The target was a host attachment protein from Flavobacterium, possibly a single domain of it. The site, a surface of helices and loops beside a strand, was addressed with a 120-residue nanobody (VHH).

Target sequence: MKNWKKQTGVWIDSSEAVIITLFDGGENVTEIKSGIYYDDEIDKGASSRYGQEAHHYKYGKQNNNQLDHFLDNVISQVKESDELFIFGPAETKTKLHQKIYDEHLIDYRKLKSVQATNKMTPSEILANVKEFYKN

Starting nanobody: QVQLVESGGGLVQAGGSLRLSCAASGSISRIEVMGWYRQAPGKQREVVATSTRRGNPFYADSVKGRFTISRDNDKNTVDLQMNNLKPEDTADYYCRADVLDSGENINPYWGQGTQVTVSS

In silico complex, binder last:
């Protein structure tokens, strides 16, 4: 009989995800970049003298497709987890939750919580995941 | 502080129908997902059907075509219409809601369950 669970925490915002899986004897840390540019970065680039309006619309559409691909990549990394905890400072965590349910991608019993947090360093993220699964 | 209250369980003969209802109350900003799960004796709790806030349903393969989930976002209720019931549908049925609070956390809440017994 197995005596261990793969307990996973996902810190996520609109630009990246940090995925930490705890297991008997160790931990694994994976980082995934979304490649999504924020409106502020788009506006600064789009405030150049060319293509501002068309550039803004293109990035908007491209960011939606990239968001879906980003979330799919995150989900693919956690499909084998026994328990899942999602946290982060942006609405991206809520979109991940919604996609999991809408597309039936993960056993719903595994998802333990989705928590709003501030932006965190990698060491803070690891500590938060360990604290969540303590006991 | 969210409570889920189930109703509608009971004893029914195979081929019969039951309608389960679940109402959520308490400190609720909104409910992202509501659904029904079941647990037969000696087995793990399994998903039966879920509905997102936008009304996108999911059904377990074993109940597709026989069960229908419906949700009322204004009343924070979810119903499960169970038709053509089979003895293997016998279980405790639990309501679950994933509730968004004012701090933008999403946490699951469970009802205490309602028994469905399908006799042959």
């Amino acid at each position: 009989m197995k005596n261990w669970k793969k307990q996973t925490g996902v810190w996520i915002d609109s630009s990246e995800a940090v995925i930490i899986t705890l297991f008997d004897g160790g931990e694994n840390v994976t980082e995934i970049k979304s490649g999504i540019y924020y409106d502020d970065e788009i506006d600064k680039g789009a405030s150049s003298r060319y293509g501002q309006e068309a550039h803004h619309y293109k990035y908007g559409k491209q960011n939606n497709n990239q968001l879906d691909h980003f979330l799919d990549n995150v989900i693919s990394q956690v499909k084998e987890s026994d328990e899942l905890f999602i946290f982060g400072p942006a609405e991206t965590k809520t979109k991940l939750h919604q996609k999991i349910y809408d597309e039936h991608l993960i056993d719903y019993r595994k998802l333990k919580s989705v928590q709003a947090t501030n932006k965190m360093t990698p060491s803070e993220i690891l500590a938060n995941v360990k604290e969540f699964y303590k006991n | 502080q969210v409570q889920l209250v189930e109703s509608g369980g009971g004893l029914v003969q195979a081929g019969g129908s039951l309608r389960l209802s679940c109402a959520a109350s308490g400190s609720i900003s909104r409910i992202e997902v509501m659904g029904w799960y079941r647990q037969a004796p000696g087995k793990q709790r399994e998903v039966v059907a879920t509905s997102t806030r936008r009304g996108n349903p999911f059904y377990a393969d074993s109940v597709k075509g026989r069960f229908t989930i419906s949700r009322d976002n204004d009343k924070n209720t979810v119903d499960l219409q169970m038709n053509n019931l089979k003895p293997e549908d016998t279980a405790d049925y639990y309501c679950r809601a994933d509730v968004l609070d004012s701090g933008e956390n999403i946490n699951p809440y469970w009802g205490q369950g309602t028994q469905v017994t399908v006799s042959s």

Numbering runs sequentially along each chain, without an antibody scheme. All structures and outcomes here were computed, and none was measured.

On the target, the site ran from helical residues such as His97, Tyr101 and Tyr108 to the strand from Ser113 to Ala116. The starting nanobody met the strand with CDR3, Tyr101 with CDR1 and CDR3, and Tyr108 largely with its framework. Each candidate was compared with its parent sequence, meaning the best design up to that point.

Phe58→Leu in CDR2 with Asn105→Ser in CDR3 was disfavored by the calculation. Leu58 still lay against the target's His104, and Ser105 kept the hydrogen bond to the backbone of target Ala116, but the packing against Gln115 was gone. Both replacements are smaller and may have buried less surface, though either could have caused the loss.

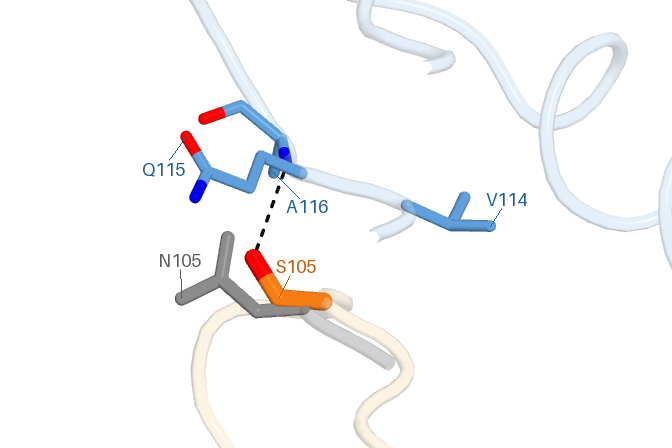
Asn105→Ser, with the old side chain in gray, the new one in orange, and target Val114, Gln115 and Ala116 in blue. Dashes in these pictures mark polar contacts in a single prediction; the text counts only contacts that most of the models share.

Arg54→Lys in CDR2 left predicted binding about unchanged and was not kept. Arginine had only grazed the target's Gln98, and lysine found no lasting partner. A salt bridge appeared between binder Glu104 and target Lys93, without a net benefit.

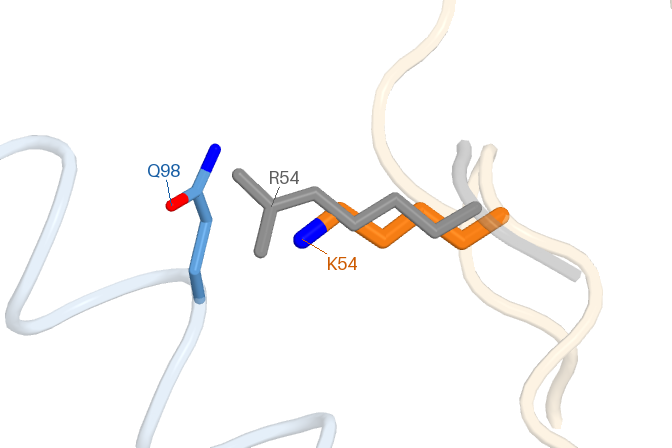
Arg54→Lys beside target Gln98.

With Ile106→Leu in CDR3, the nanobody was predicted to bind more weakly. Ile106 had rested against target His97 and Val114 while its backbone hydrogen-bonded to that of Val114. The candidate could not be placed reliably, so its contacts were unknown. Isoleucine's β-branched shape may suit this strand-like pairing better than leucine's.

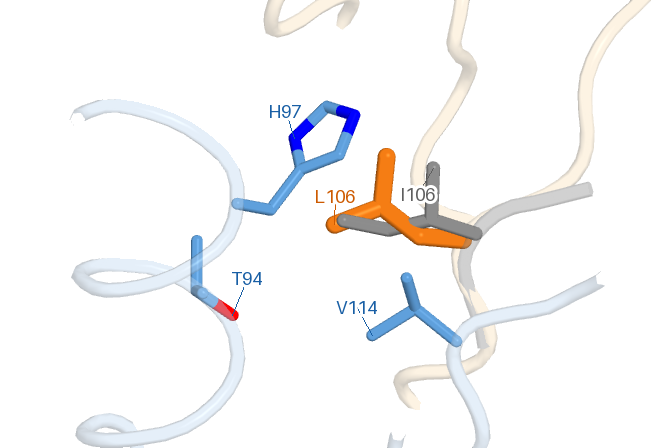
Ile106→Leu with target Thr94, His97 and Val114.

Thr52→Asn in CDR2 was computed to be neutral. Threonine had brushed target Tyr101 and Asp102, whereas the asparagine amide hydrogen-bonded to Asp102, and binder Pro108 also met target Lys112. An exposed hydrogen bond may only repay the cost of displacing water. The parent sequence stayed.

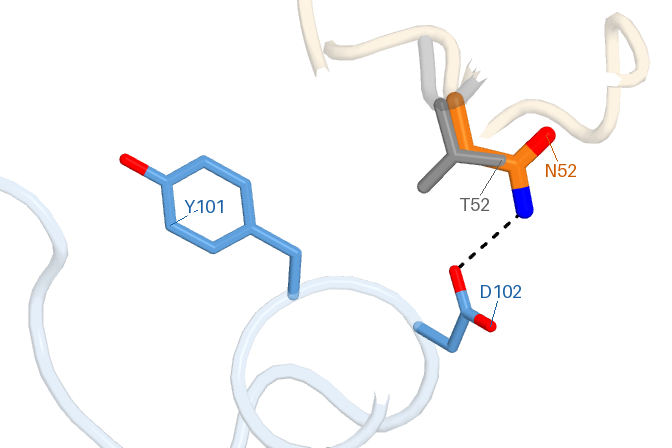
Thr52→Asn near target Tyr101 and Asp102.

Thr52→His likewise made no clear difference to predicted binding. The ring lay against target Gln98 and Tyr101, while binder Glu32 and Pro108 gained contact with target His97 and Lys112, respectively. These added contacts brought no evident advantage, and Thr52 was retained.

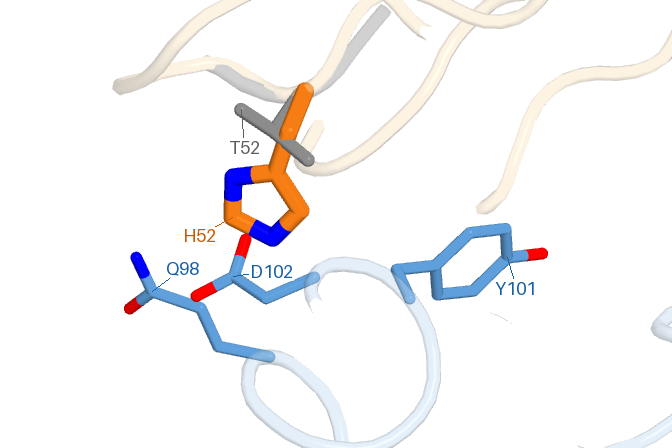
Thr52→His with target Gln98, Tyr101 and Asp102.

Thr50→Lys in CDR2 combined with Asn105→Asp was strongly disfavored by the calculation. In the parent sequence, Thr50 touched target Tyr108 and Asn105 bonded to the backbone of target Ala116. No dependable complex emerged for the candidate. Burying a lysine or losing the amide's hydrogen-bond donor could each have been costly, but the two effects were not separated.

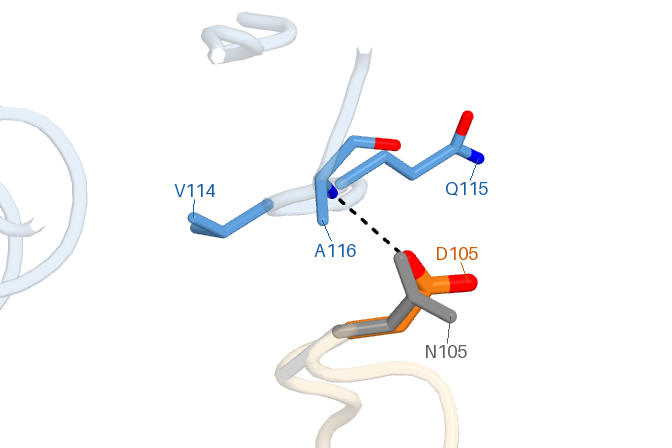
Asn105→Asp alongside target Val114, Gln115 and Ala116.

Pairing Arg53→Pro in CDR2 with Asn107→Gly in CDR3 reduced predicted binding. Arg53 had no persistent target contact, while Asn107 had hydrogen-bonded to target Ser113. The candidate's placement was uncertain. Glycine cannot supply a side-chain bond and proline restricts the backbone, so either might have contributed.

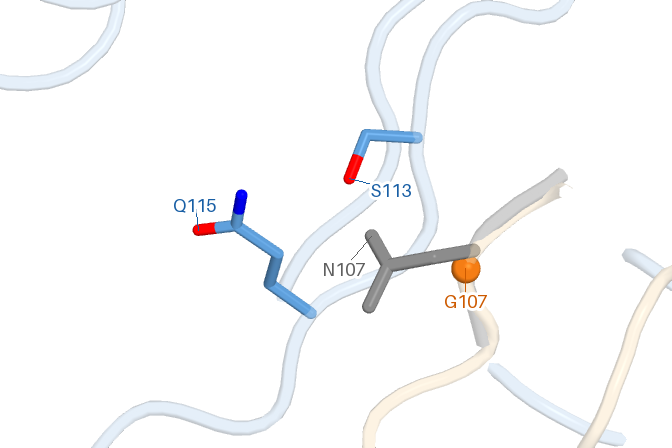
Asn107→Gly near target Ser113 and Gln115.

Glu32→Trp in CDR1 plus Arg96→Ser in CDR3 was computed to be highly unfavorable. Glu32 had scarcely reached target His97, but Arg96 had hydrogen-bonded to Tyr101 and the backbone of Tyr108 on the target. Serine was probably too short to replace it, and tryptophan may have been too bulky, although there was no trustworthy structure to check either idea against.

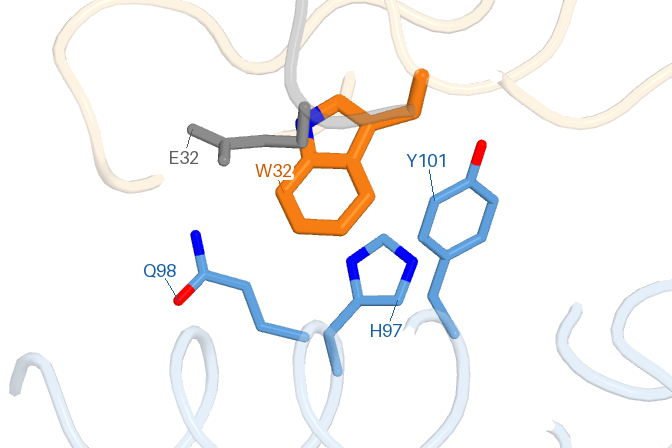
Glu32→Trp with target His97, Gln98 and Tyr101.

The candidate carrying Glu32→Leu was predicted to bind much more tightly, and it became the parent sequence. Where glutamate had made only glancing contact, leucine settled against Thr94 and His97 on the target helix. A nonpolar side chain could plausibly cover this patch without the cost of stripping water from a charge. Elsewhere, binder Arg45 gained a backbone hydrogen bond to target Tyr108, Thr52 packed against target Tyr101, and Glu104 formed a salt bridge with target Lys93.

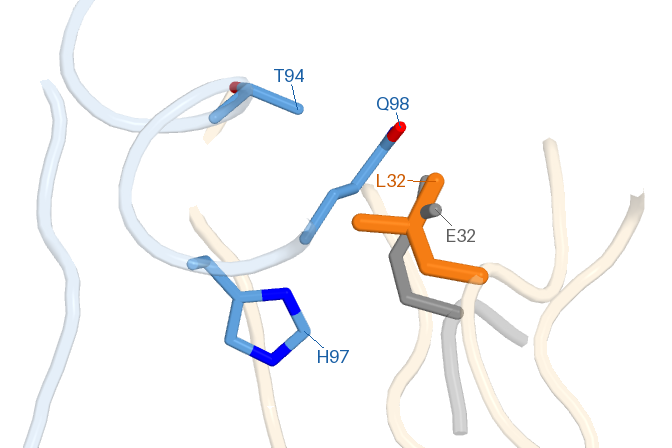
Glu32→Leu with target Thr94, His97 and Gln98.

On this Leu32 background, Arg54→Lys was computed to be unfavorable. Neither side chain held a stable contact with the target, and binder Thr50 even gained packing against target Tyr101. The contacts did not explain the decline.

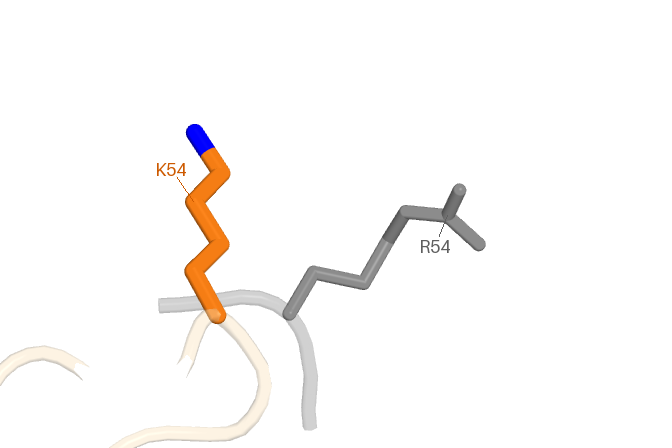
Arg54→Lys, with no target residue near enough to draw.

Val33→Thr in CDR1 sharply reduced predicted binding. Threonine still sat against target Tyr101, but binder Leu32 lost its contact with target His97, and binder Thr52 lost both its packing against Tyr101 and a hydrogen bond to Asp102. Exchanging a methyl for a hydroxyl seemed, in this background, to unsettle the neighboring contacts.

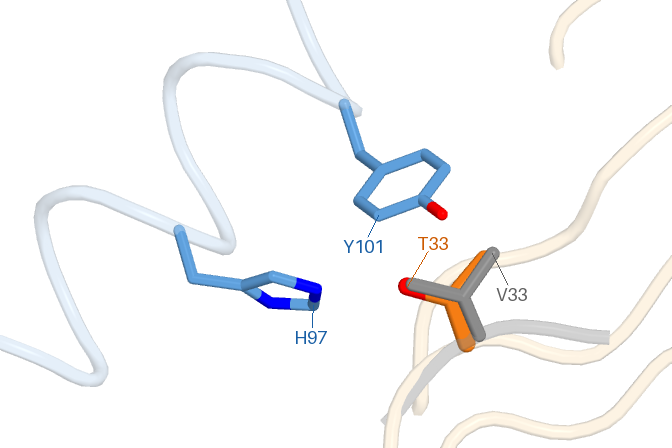
Val33→Thr beside target His97 and Tyr101.

The calculation heavily disfavored Ile106→Ala. Isoleucine had covered target Thr94, His97 and Val114, bridging helix and strand, and the alanine candidate had no well-defined binding mode. A lone methyl group was presumably too small to fill that space.

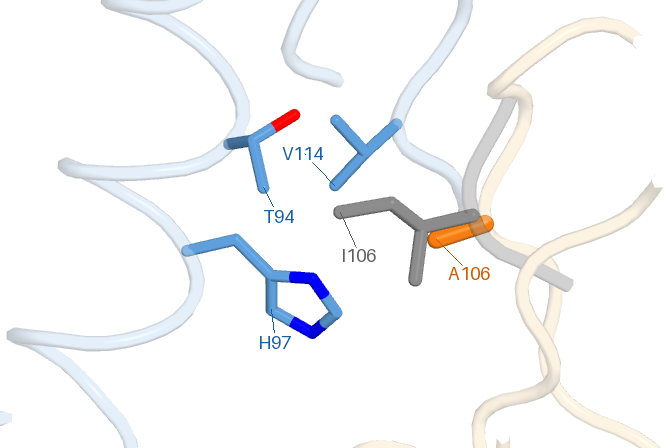
Ile106→Ala with target Thr94, His97 and Val114.

Arg96→Glu together with Gly103→Pro, both in CDR3, gave a candidate predicted to bind far more weakly. Arg96 had bonded to target Tyr101, while Gly103 only skimmed target Ala116. The new complex was too uncertain to interpret, leaving the charge reversal and a stiffened loop as possible causes.

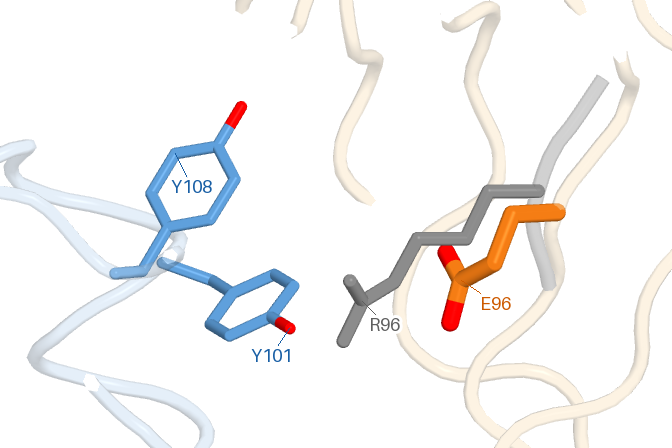
Arg96→Glu near target Tyr101 and Tyr108.

Leu32→Gly with Ile106→Val also greatly reduced predicted binding. Both original side chains had leaned on target Thr94 and His97, with Ile106 reaching Val114 too. Trimming them together probably uncovered their shared patch, but no reliable arrangement was obtained, and the loss could not be assigned to either alone.

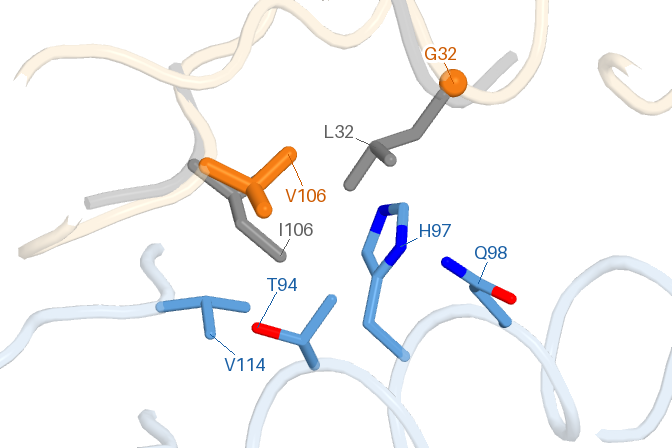
Leu32→Gly and Ile106→Val, laid onto the parent sequence's pose, with target Thr94, His97, Gln98 and Val114.

Val33→Thr combined with Thr50→Tyr was favored by the calculation, and both substitutions were carried forward. Position 33 stayed against target Tyr101. Thr50 had lacked a consistent contact in the parent sequence, whereas Tyr50 packed against target Tyr101 and His104 and hydrogen-bonded to His104 and the Tyr101 backbone. Because Val33→Thr alone had been strongly unfavorable on the same parent sequence, the gain pointed to tyrosine, whose long ring and hydroxyl apparently spanned a gap that threonine could not. Tyr50 was never tried with Val33.

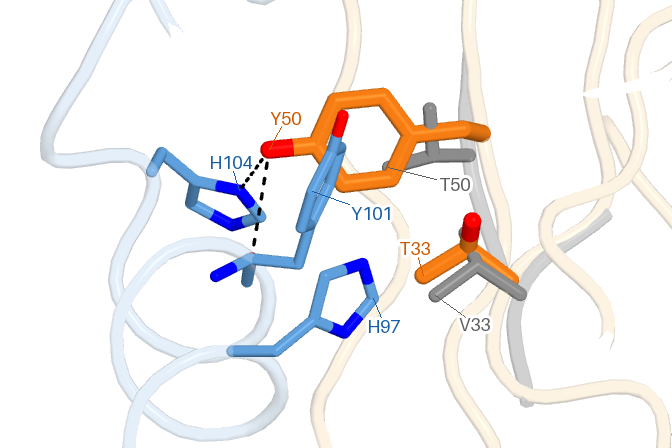
Val33→Thr and Thr50→Tyr with target His97, Tyr101 and His104.

Arg54→Lys with Pro108→Phe in CDR3 improved predicted binding, and this pair entered the parent sequence. Arg54 had by then formed a salt bridge with target Asp102, which lysine replaced with simple packing. Binder Pro108 had no regular partner, but Phe108 spread across target Leu111, Lys112 and Ser113. Binder Glu104 also gained a backbone hydrogen bond to target Lys93. The aromatic ring was the likelier contributor, since Lys54 had not helped earlier, but neither substitution was tested alone in this background.

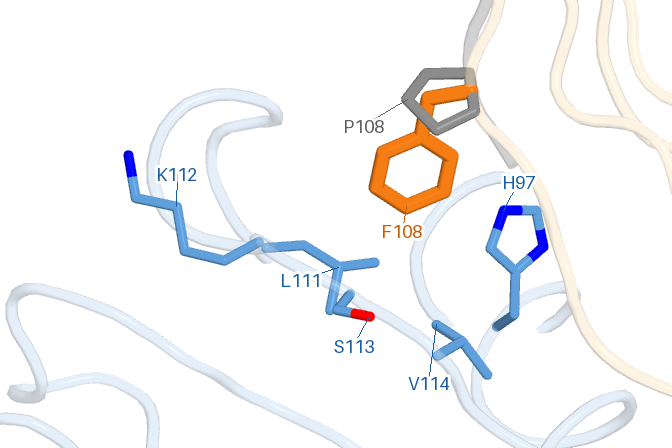
Pro108→Phe with target His97, Leu111, Lys112, Ser113 and Val114.

Arg96→Glu on its own was computed to be unfavorable and was dropped. The hydrogen bond to target Tyr101 vanished, and glutamate made no lasting contact in its place. Binder Leu32 also slipped off target Thr94, and binder Arg45 lost its backbone bond to target Tyr108. The shorter, oppositely charged side chain appeared to loosen the interface beyond its own position.

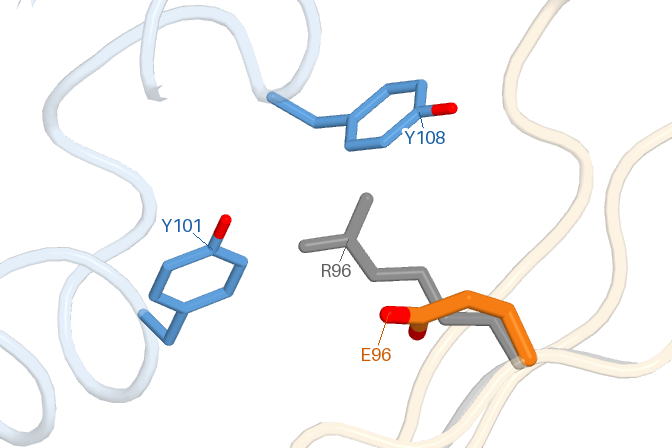
Arg96→Glu with target Tyr101 and Tyr108.

The best design overall carried Glu32→Leu, Val33→Thr, Thr50→Tyr, Arg54→Lys and Pro108→Phe. It was predicted to bind far more tightly than the starting nanobody, through a confidently modelled interface.

Final sequence: QVQLVESGGGLVQAGGSLRLSCAASGSISRILTMGWYRQAPGKQREVVAYSTRKGNPFYADSVKGRFTISRDNDKNTVDLQMNNLKPEDTADYYCRADVLDSGENINFYWGQGTQVTVSS

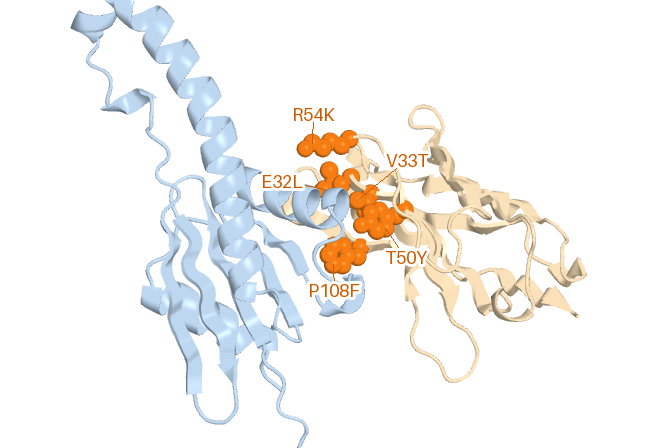
The whole final complex, with the target in pale blue, the binder in pale orange, and side chains that differ from the start as orange spheres.

Taken together, the predictions favored a binder that covered the target's Thr94 and His97 with substantial aliphatic side chains: leucine at position 32 and isoleucine at 106, the latter also pairing with the strand at target Val114. Around target Tyr101 and His104, they favored tyrosine at 50 for both packing and hydrogen bonding, and arginine at 96 as a long hydrogen-bond donor. Phenylalanine at binder position 108 probably helped by covering target Leu111 to Ser113. Binder Asp98, bonded to target His97 and Tyr101, and the framework contacts with target Tyr108 and Arg109 completed the core, although they were never varied.

The calculations argued against shrinking or reshaping Ile106, reversing the charge at 96, and introducing Thr33 without Tyr50. They gave little reason to chase extra contacts at position 52 or to exchange arginine for lysine at 54 by itself.